Q: What are the two sequences?

A: The target is the [ribosomal protein bS18]-alanine N-acetyltransferase from Desulfuromonadia: MTEGDLDEVLQIESDSFPRPWTRDHFVAELASPRSFPVVARSPGGLVAGYICPTLLFDEGEILDVAVRRDFRGQGIGALLVTHAVAELAGRGARAVHLEVRVSNISARTLYRRLGFIETGRRPGYYENGEDAVLMTYSIDEGEDSPHAV

The starting design is a 67-residue minibinder: MKRRYRVEVEPRPTHHGERYRVFLVDEETGEELALAIVYDPYINFYRLDKLTPEQKEILIEAIRRLR

A model of the two together, with the target as the first chain:
Amino acid sequence: MTEGDLDEVLQIESDSFPRPWTRDHFVAELASPRSFPVVARSPGGLVAGYICPTLLFDEGEILDVAVRRDFRGQGIGALLVTHAVAELAGRGARAVHLEVRVSNISARTLYRRLGFIETGRRPGYYENGEDAVLMTYSIDEGEDSPHAV
Amino acid sequence: MKRRYRVEVEPRPTHHGERYRVFLVDEETGEELALAIVYDPYINFYRLDKLTPEQKEILIEAIRRLR
């Protein structure tokens, strides 16, 4: 991801979330040595989706992930998450954590299929009072585990 | 402030509200010693068990000022 991608990224972000990140939030992630924002591009060069992973000591997090509406249902979300987990593993992460709405069944199903396990719950976490599900991918099972998911 | 340790506060956007990354940094080495991720009422600590009592107090006091 570069600053030149942000107009397309912000369009997807606004279409995907009721409380979208701002341009300044993405600029801060691009500037952080701890963060590794990535875009997925269509063959035509359009931004189809993005992911914002970060590494904090040996703990990885997925801060944001979205797929453009027109490109959903094509496995781009799985590609982005699999890439981020592999990148974090290569950088020394022992685990990858994320937070997802309890109602987001498709995302939770995707993360379980990729090897994420439900590790907790945060009551009233989201703006509408909805709980968050905490999910974790463990990396310390072997060097090839992130690629097998 | 002229301290041996500093606290860096990094706002982190979320889709549910404001969240902060709070780092304890060694001014001499530039090394990040510990981290708290703060989202009221939740706080997650990383490497807190590696800190001296003085270092813990510096980090915890900085978090209190955010809340």
């Amino acid at each position: 991801m570069t600053e030149g991608d942000l107009d397309e990224v912000l369009q997807i972000e606004s279409d995907s979330f009721p409380r979208p990140w701002t341009r300044d939030h993405f600029v801060a992630e691009l500037a952080s040595p701890r963060s590794f924002p990535v875009v997925a591009r269509s063959p035509g060069g359009l931004v189809a989706g993005y992911i914002c992973p970060t590494l904090l000591f040996d703990e990885g997090e997925i801060l944001d992930v979205a797929v453009r509406r027109d490109f959903r249902g094509q496995g781009i979300g799985a590609l982005l998450v699999t890439h981020a987990v592999a990148e974090l593993a290569g950088r020394g992460a022992r685990a990858v954590h994320l937070e997802v709405r309890v109602s987001n069944i498709s995302a939770r199903t995707l993360y379980r299929r990729l090897g994420f396990i439900e590790t907790g719950r945060r009551p009233g976490y989201y703006e509408n009072g909805e709980d968050a599900v905490l999910m974790t991918y463990s990396i310390d099972e072997g060097e090839d585990s992130p690629h097998a998911v | 402030m002229k301290r041996r340790y500093r606290v860096e506060v990094e706002p982190r956007p979320t889709h549910h509200g404001e969240r902060y990354r709070v780092f304890l940094v060694d001014e001499e080495t530039g090394e990040e010693l510990a981290l708290a991720i703060v989202y009221d009422p939740y706080i997650n600590f990383y490497r807190l068990d590696k800190l001296t009592p003085e270092q813990k107090e510096i980090l915890i006091e900085a978090i209190r000022r955010l809340r």

Q: What is the site like?

A: On the target, L56 and F57 offer a hydrophobic patch near the positively charged R34. The site also includes the acidic E61 and E99 and the aromatic F17, W21, Y125 and Y126. The binder meets them with its strands and loops. All structures and outcomes here come from computational predictions assessed at the interface, not from measurements.

Q: The first step is R12→H, in a binder loop. What happens?

A: It ranks level with the parent sequence, meaning the best design so far, and is not kept. The arginine has no stable contact, while histidine hydrogen-bonds to target E61 and rests against L63. Binder R21 and F23 lose contact with target T54 and L56, respectively, which may offset the gain.

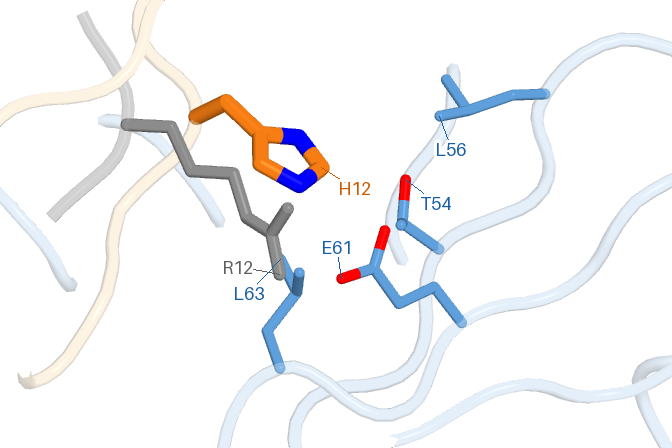
R12→H near target T54, L56, E61 and L63, with the old side chain gray, the new one orange and target residues blue. These views use one predicted model apiece and draw its polar contacts as dashes; the text follows the consensus of the predictions, so the two can differ.

Q: What about G17→W, in the same loop?

A: The ranking holds steady, so glycine stays. It only grazes target R19, whereas tryptophan hydrogen-bonds to the backbone of target Y125. Binder R21 meanwhile leaves target T54, and the large ring brings no net benefit.

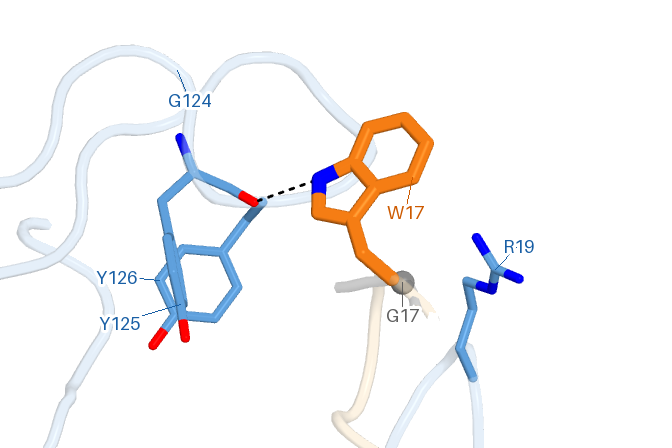
G17→W beside target R19, G124, Y125 and Y126.

Q: And L35→A, on the binder's third strand?

A: It comes out ahead in the prediction and becomes the parent sequence. Alanine touches target L56 and F57 just as leucine does, and binder I37 and Y46 now reach L56 too, although binder R21 loses target T54. The smaller side chain probably lets its neighbors settle onto the hydrophobic patch.

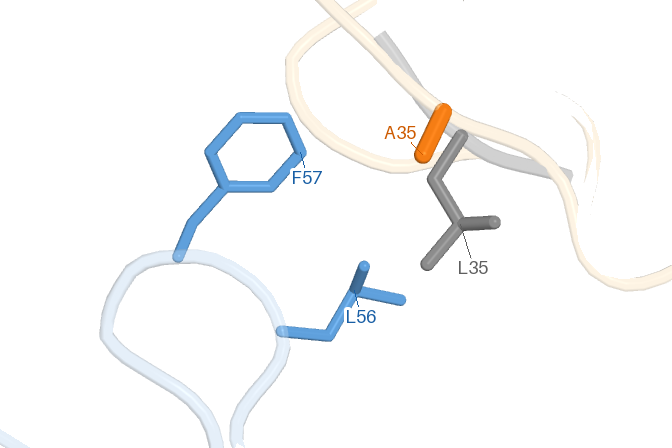
L35→A with target L56 and F57.

Q: How does A34→T, on that strand, fare together with R47→W, in a loop?

A: The pair ranks lower and is dropped. In the parent sequence, binder A34 brushes target F57 and binder R47 lies against it. The variant cannot be placed reliably on the target, so there are no new contacts to interpret, and neither edit can be singled out.

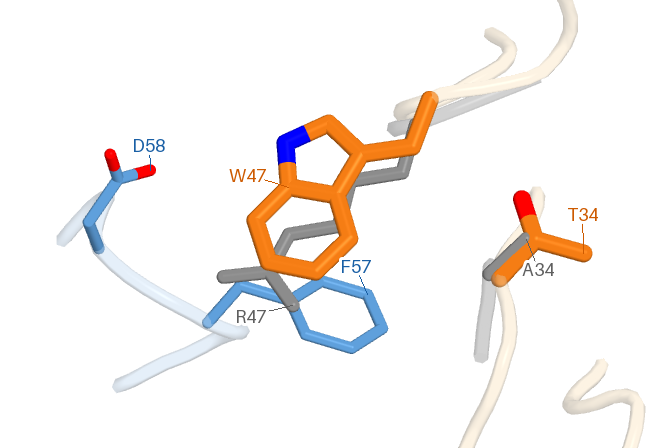
R47→W and A34→T near target F57 and D58.

Q: What does E8→Q do on the first strand?

A: It makes no real difference to the ranking and is set aside. Binder E8 has no persistent contact in this parent sequence, and glutamine only skims target R34, so the charge seems to contribute little at this stage.

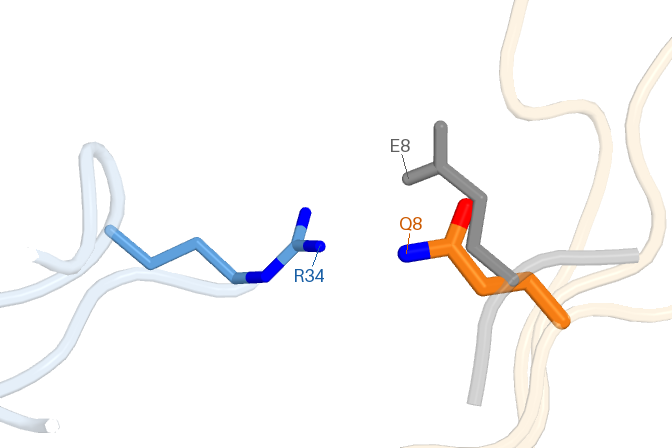
E8→Q beside target R34.

Q: What about R47→G?

A: That comes out behind in the prediction, so arginine remains. Its long side chain rests against target F57, which glycine hardly reaches. Binder A35 also loses F57, and new contacts with target P20 and P123 do not compensate. Arginine may help hold the binder against that aromatic ring.

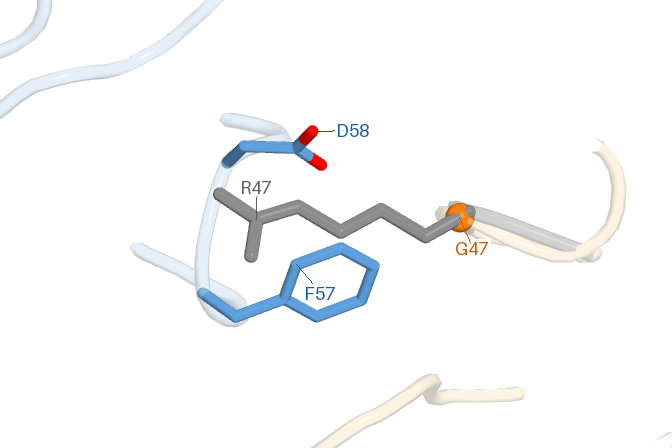
R47→G near target F57 and D58, with the old binder overlaid on the new pose.

Q: How does R19→N, in the binder's loop, turn out?

A: It ranks about even and is not adopted. Binder R19 forms salt bridges with target E61 and E99 and a hydrogen bond to Y125, but sits close to the like charge of target R122. Asparagine keeps only a faint touch on Y125. Relief of that repulsion, plus a new bridge from binder R12 to target E99, may balance the losses.

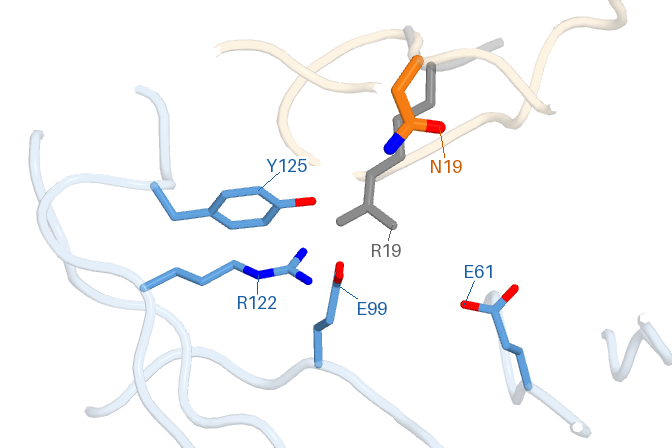
R19→N among target E61, E99, R122 and Y125.

Q: What comes of F23→V, on the second strand, with E32→D, in a loop?

A: Together they rank higher, and both enter the parent sequence. Valine keeps phenylalanine's contact with target R34 but gives up L56. Aspartate, like glutamate, pairs with R34 and touches target F57. Elsewhere, binder E10 gains a hydrogen bond to target S32 and binder P11 meets target A28, while some contacts with target L56, E59 and E61 go. The shorter side chains may let the first strand sit closer, but their contributions cannot be separated.

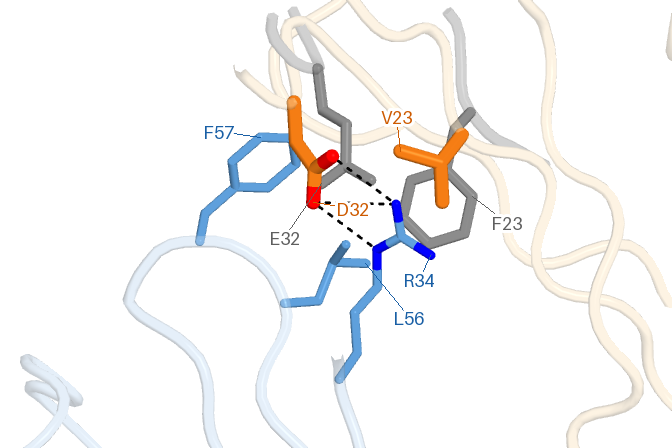
E32→D and F23→V with target R34, L56 and F57.

Q: And the loop edit H16→A?

A: The prediction barely moves, and histidine stays. Alanine loses the hydrogen bond to target Y125, yet keeps the backbone hydrogen bond to target R19 and still nestles against Y125 and Y126. The histidine ring appears dispensable.

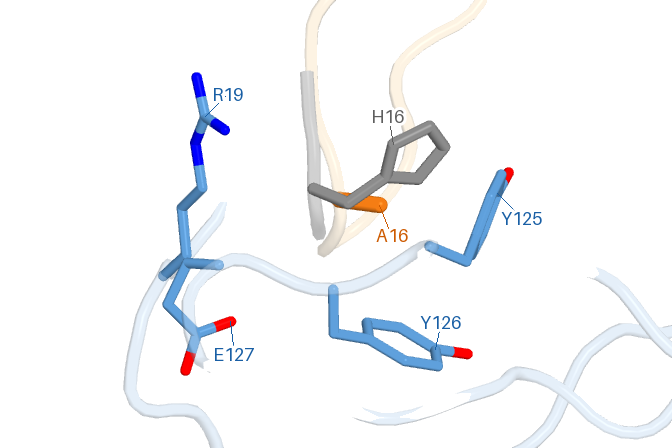
H16→A near target R19, Y125, Y126 and E127.

Q: What about Y46→F, on the fourth strand?

A: It ties with the parent sequence and is not carried forward. Either ring lies against target L56 and F57, suggesting that the hydroxyl adds little on this hydrophobic patch.

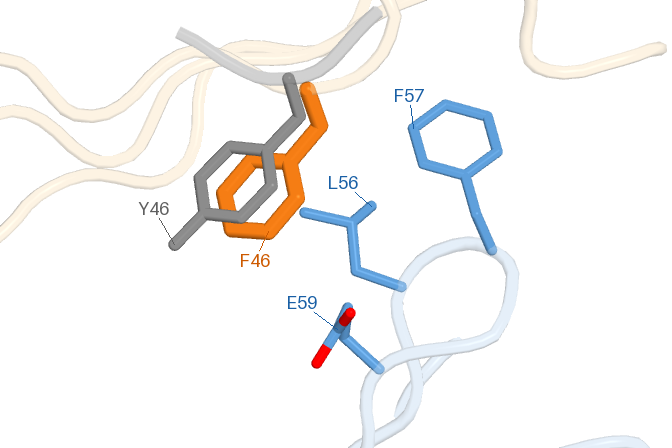
Y46→F beside target L56, F57 and E59.

Q: How do the strand edits R21→L and A35→W fare together?

A: They come out behind in the prediction, and neither is kept. Leucine retains arginine's contact with target L56 but loses R34 and the hydrogen bond to T54. Tryptophan, like alanine, touches target L56 and F57, but binder Y46 comes off L56. Crowding at position 35 would fit the earlier gain from alanine, though losing the arginine could also be responsible.

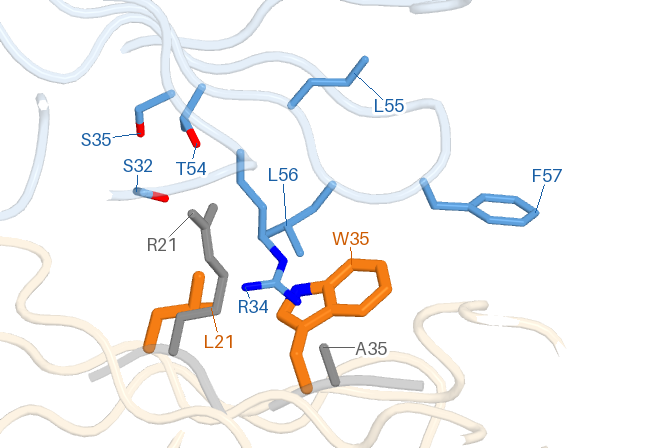
R21→L and A35→W with target S32, R34, S35, T54, L55, L56 and F57.

Q: What happens with V23→A and D32→N?

A: This pair ranks lower and is discarded. Alanine loses valine's contact with target R34, and neutral asparagine stays against target F57 without aspartate's salt bridge to R34. Binder E8, E10 and P11 also lose contacts with target R34, S32 and A28, respectively. The hold around R34 seems to loosen, though either edit could be the cause.

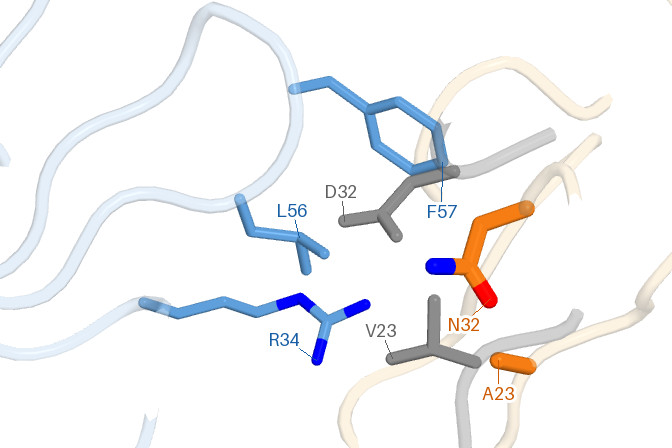
D32→N and V23→A near target R34, L56 and F57.

Q: And V25→W, on the second strand?

A: The parent sequence ranks above it, so valine stays. Valine lightly touches target R34, while tryptophan finds no lasting partner. Binder E10 loses its hydrogen bond to target S32 and binder P11 leaves target A28, despite gains elsewhere. The bulk may shift the first strand indirectly.

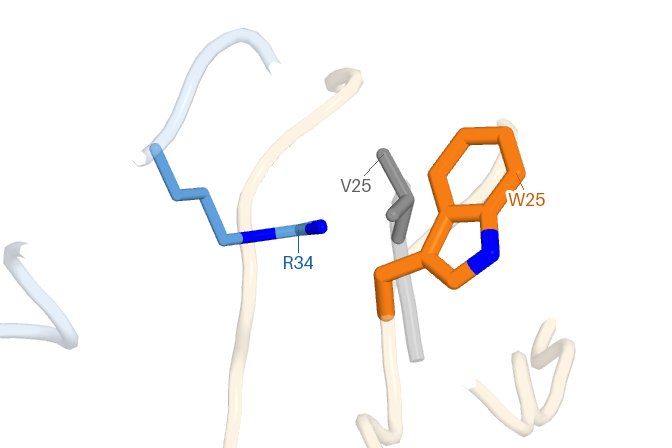
V25→W beside target R34.

Q: What does H16→I do?

A: It leaves the ranking essentially unchanged and is not kept. Isoleucine lacks the hydrogen bonds to target R19 and Y125 but still lies against Y125 and Y126. Histidine, alanine and isoleucine all make that contact with the tyrosines, which may be what counts here.

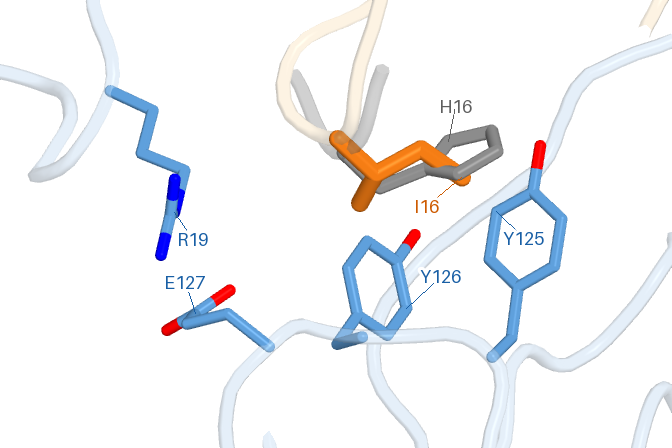
H16→I near target R19, Y125, Y126 and E127.

Q: How about D32→Y with Y46→W?

A: The variant comes out far behind in the prediction and is dropped. In the parent sequence, binder D32 pairs with target R34 and touches F57, while binder Y46 covers target L56 and F57. No dependable binding arrangement emerges after the edits. Lost charge and added bulk around F57 are both plausible causes, and this step cannot distinguish them.

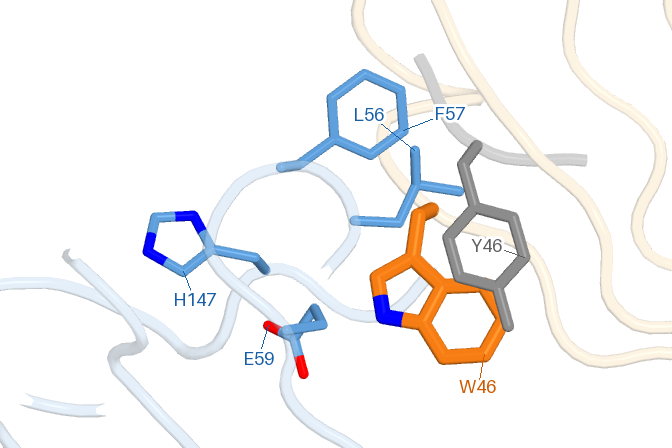
Y46→W with target L56, F57, E59 and H147.

Q: What does R12→H do in the present parent sequence?

A: It ranks far higher and is kept. Here binder R12 forms a salt bridge with target E61 and touches L63. Histidine hydrogen-bonds to E61, keeps L63 and adds target T54. Binder R19 regains its bridge to E61, binder R21 pairs with target E29, and binder I37 returns to target L56, though several hydrogen bonds elsewhere disappear.

The compact ring may fit better and free E61 for binder R19. The same edit is neutral in the starting design, so its value apparently depends on the changes made since.

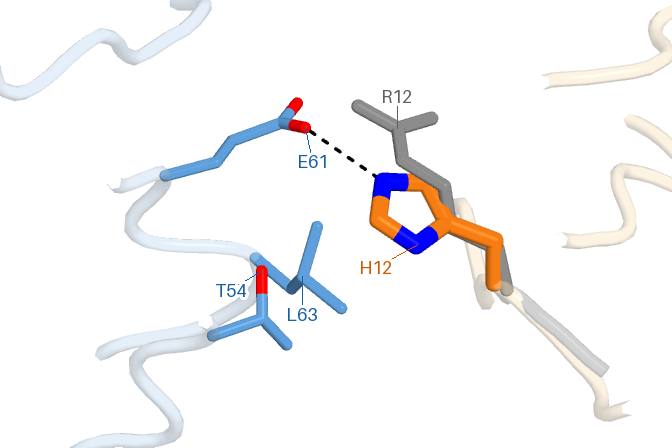
R12→H with target T54, E61 and L63.

Q: And E10→W, on the first strand?

A: It falls behind in the prediction, so glutamate remains. Binder E10 hydrogen-bonds to target S32 and forms a salt bridge with R34. Tryptophan merely rests against target A31 and S32, which seems a poor exchange for those polar interactions.

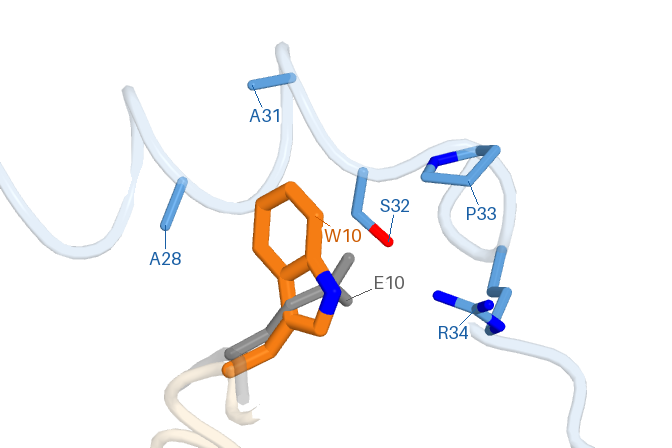
E10→W near target A28, A31, S32, P33 and R34.

Q: Which design is best overall?

A: The one carrying R12→H, F23→V, E32→D and L35→A. It ranks far higher than the start, and its interface is predicted with confidence.

Its sequence is: MKRRYRVEVEPHPTHHGERYRVVLVDEETGEDLAAAIVYDPYINFYRLDKLTPEQKEILIEAIRRLR

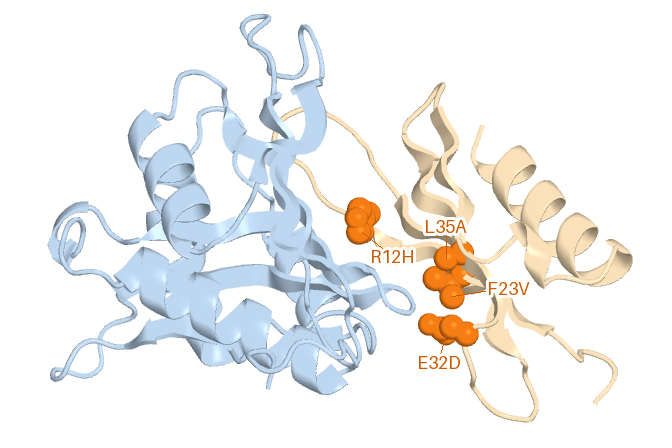
The whole final complex, with the target pale blue, the binder pale orange and side chains that differ from the start as orange spheres.

Q: What does this target want from a binder?

A: The predictions favor acidic side chains around target R34, supplied by binder E8, E10 and D32, with V23 alongside. At target L56 and F57, they favor a small residue at binder position 35, accompanied by I37, a tyrosine or phenylalanine at 46, and the long side chain of R47.

Once the other retained edits are present, they strongly favor histidine at binder position 12, against target T54, E61 and L63. Binder P13 and H15 sit against target W21, and binder R21 pairs with target E29, though none is tested alone. Binder positions 16, 17 and 19 tolerate the replacements tried in earlier parent sequences.

The predictions disfavor tryptophan at binder positions 10 and 25 and glycine at 47. On the weaker evidence of paired edits, they also argue against removing the charge at 32 or adding bulk around the target's L56 and F57.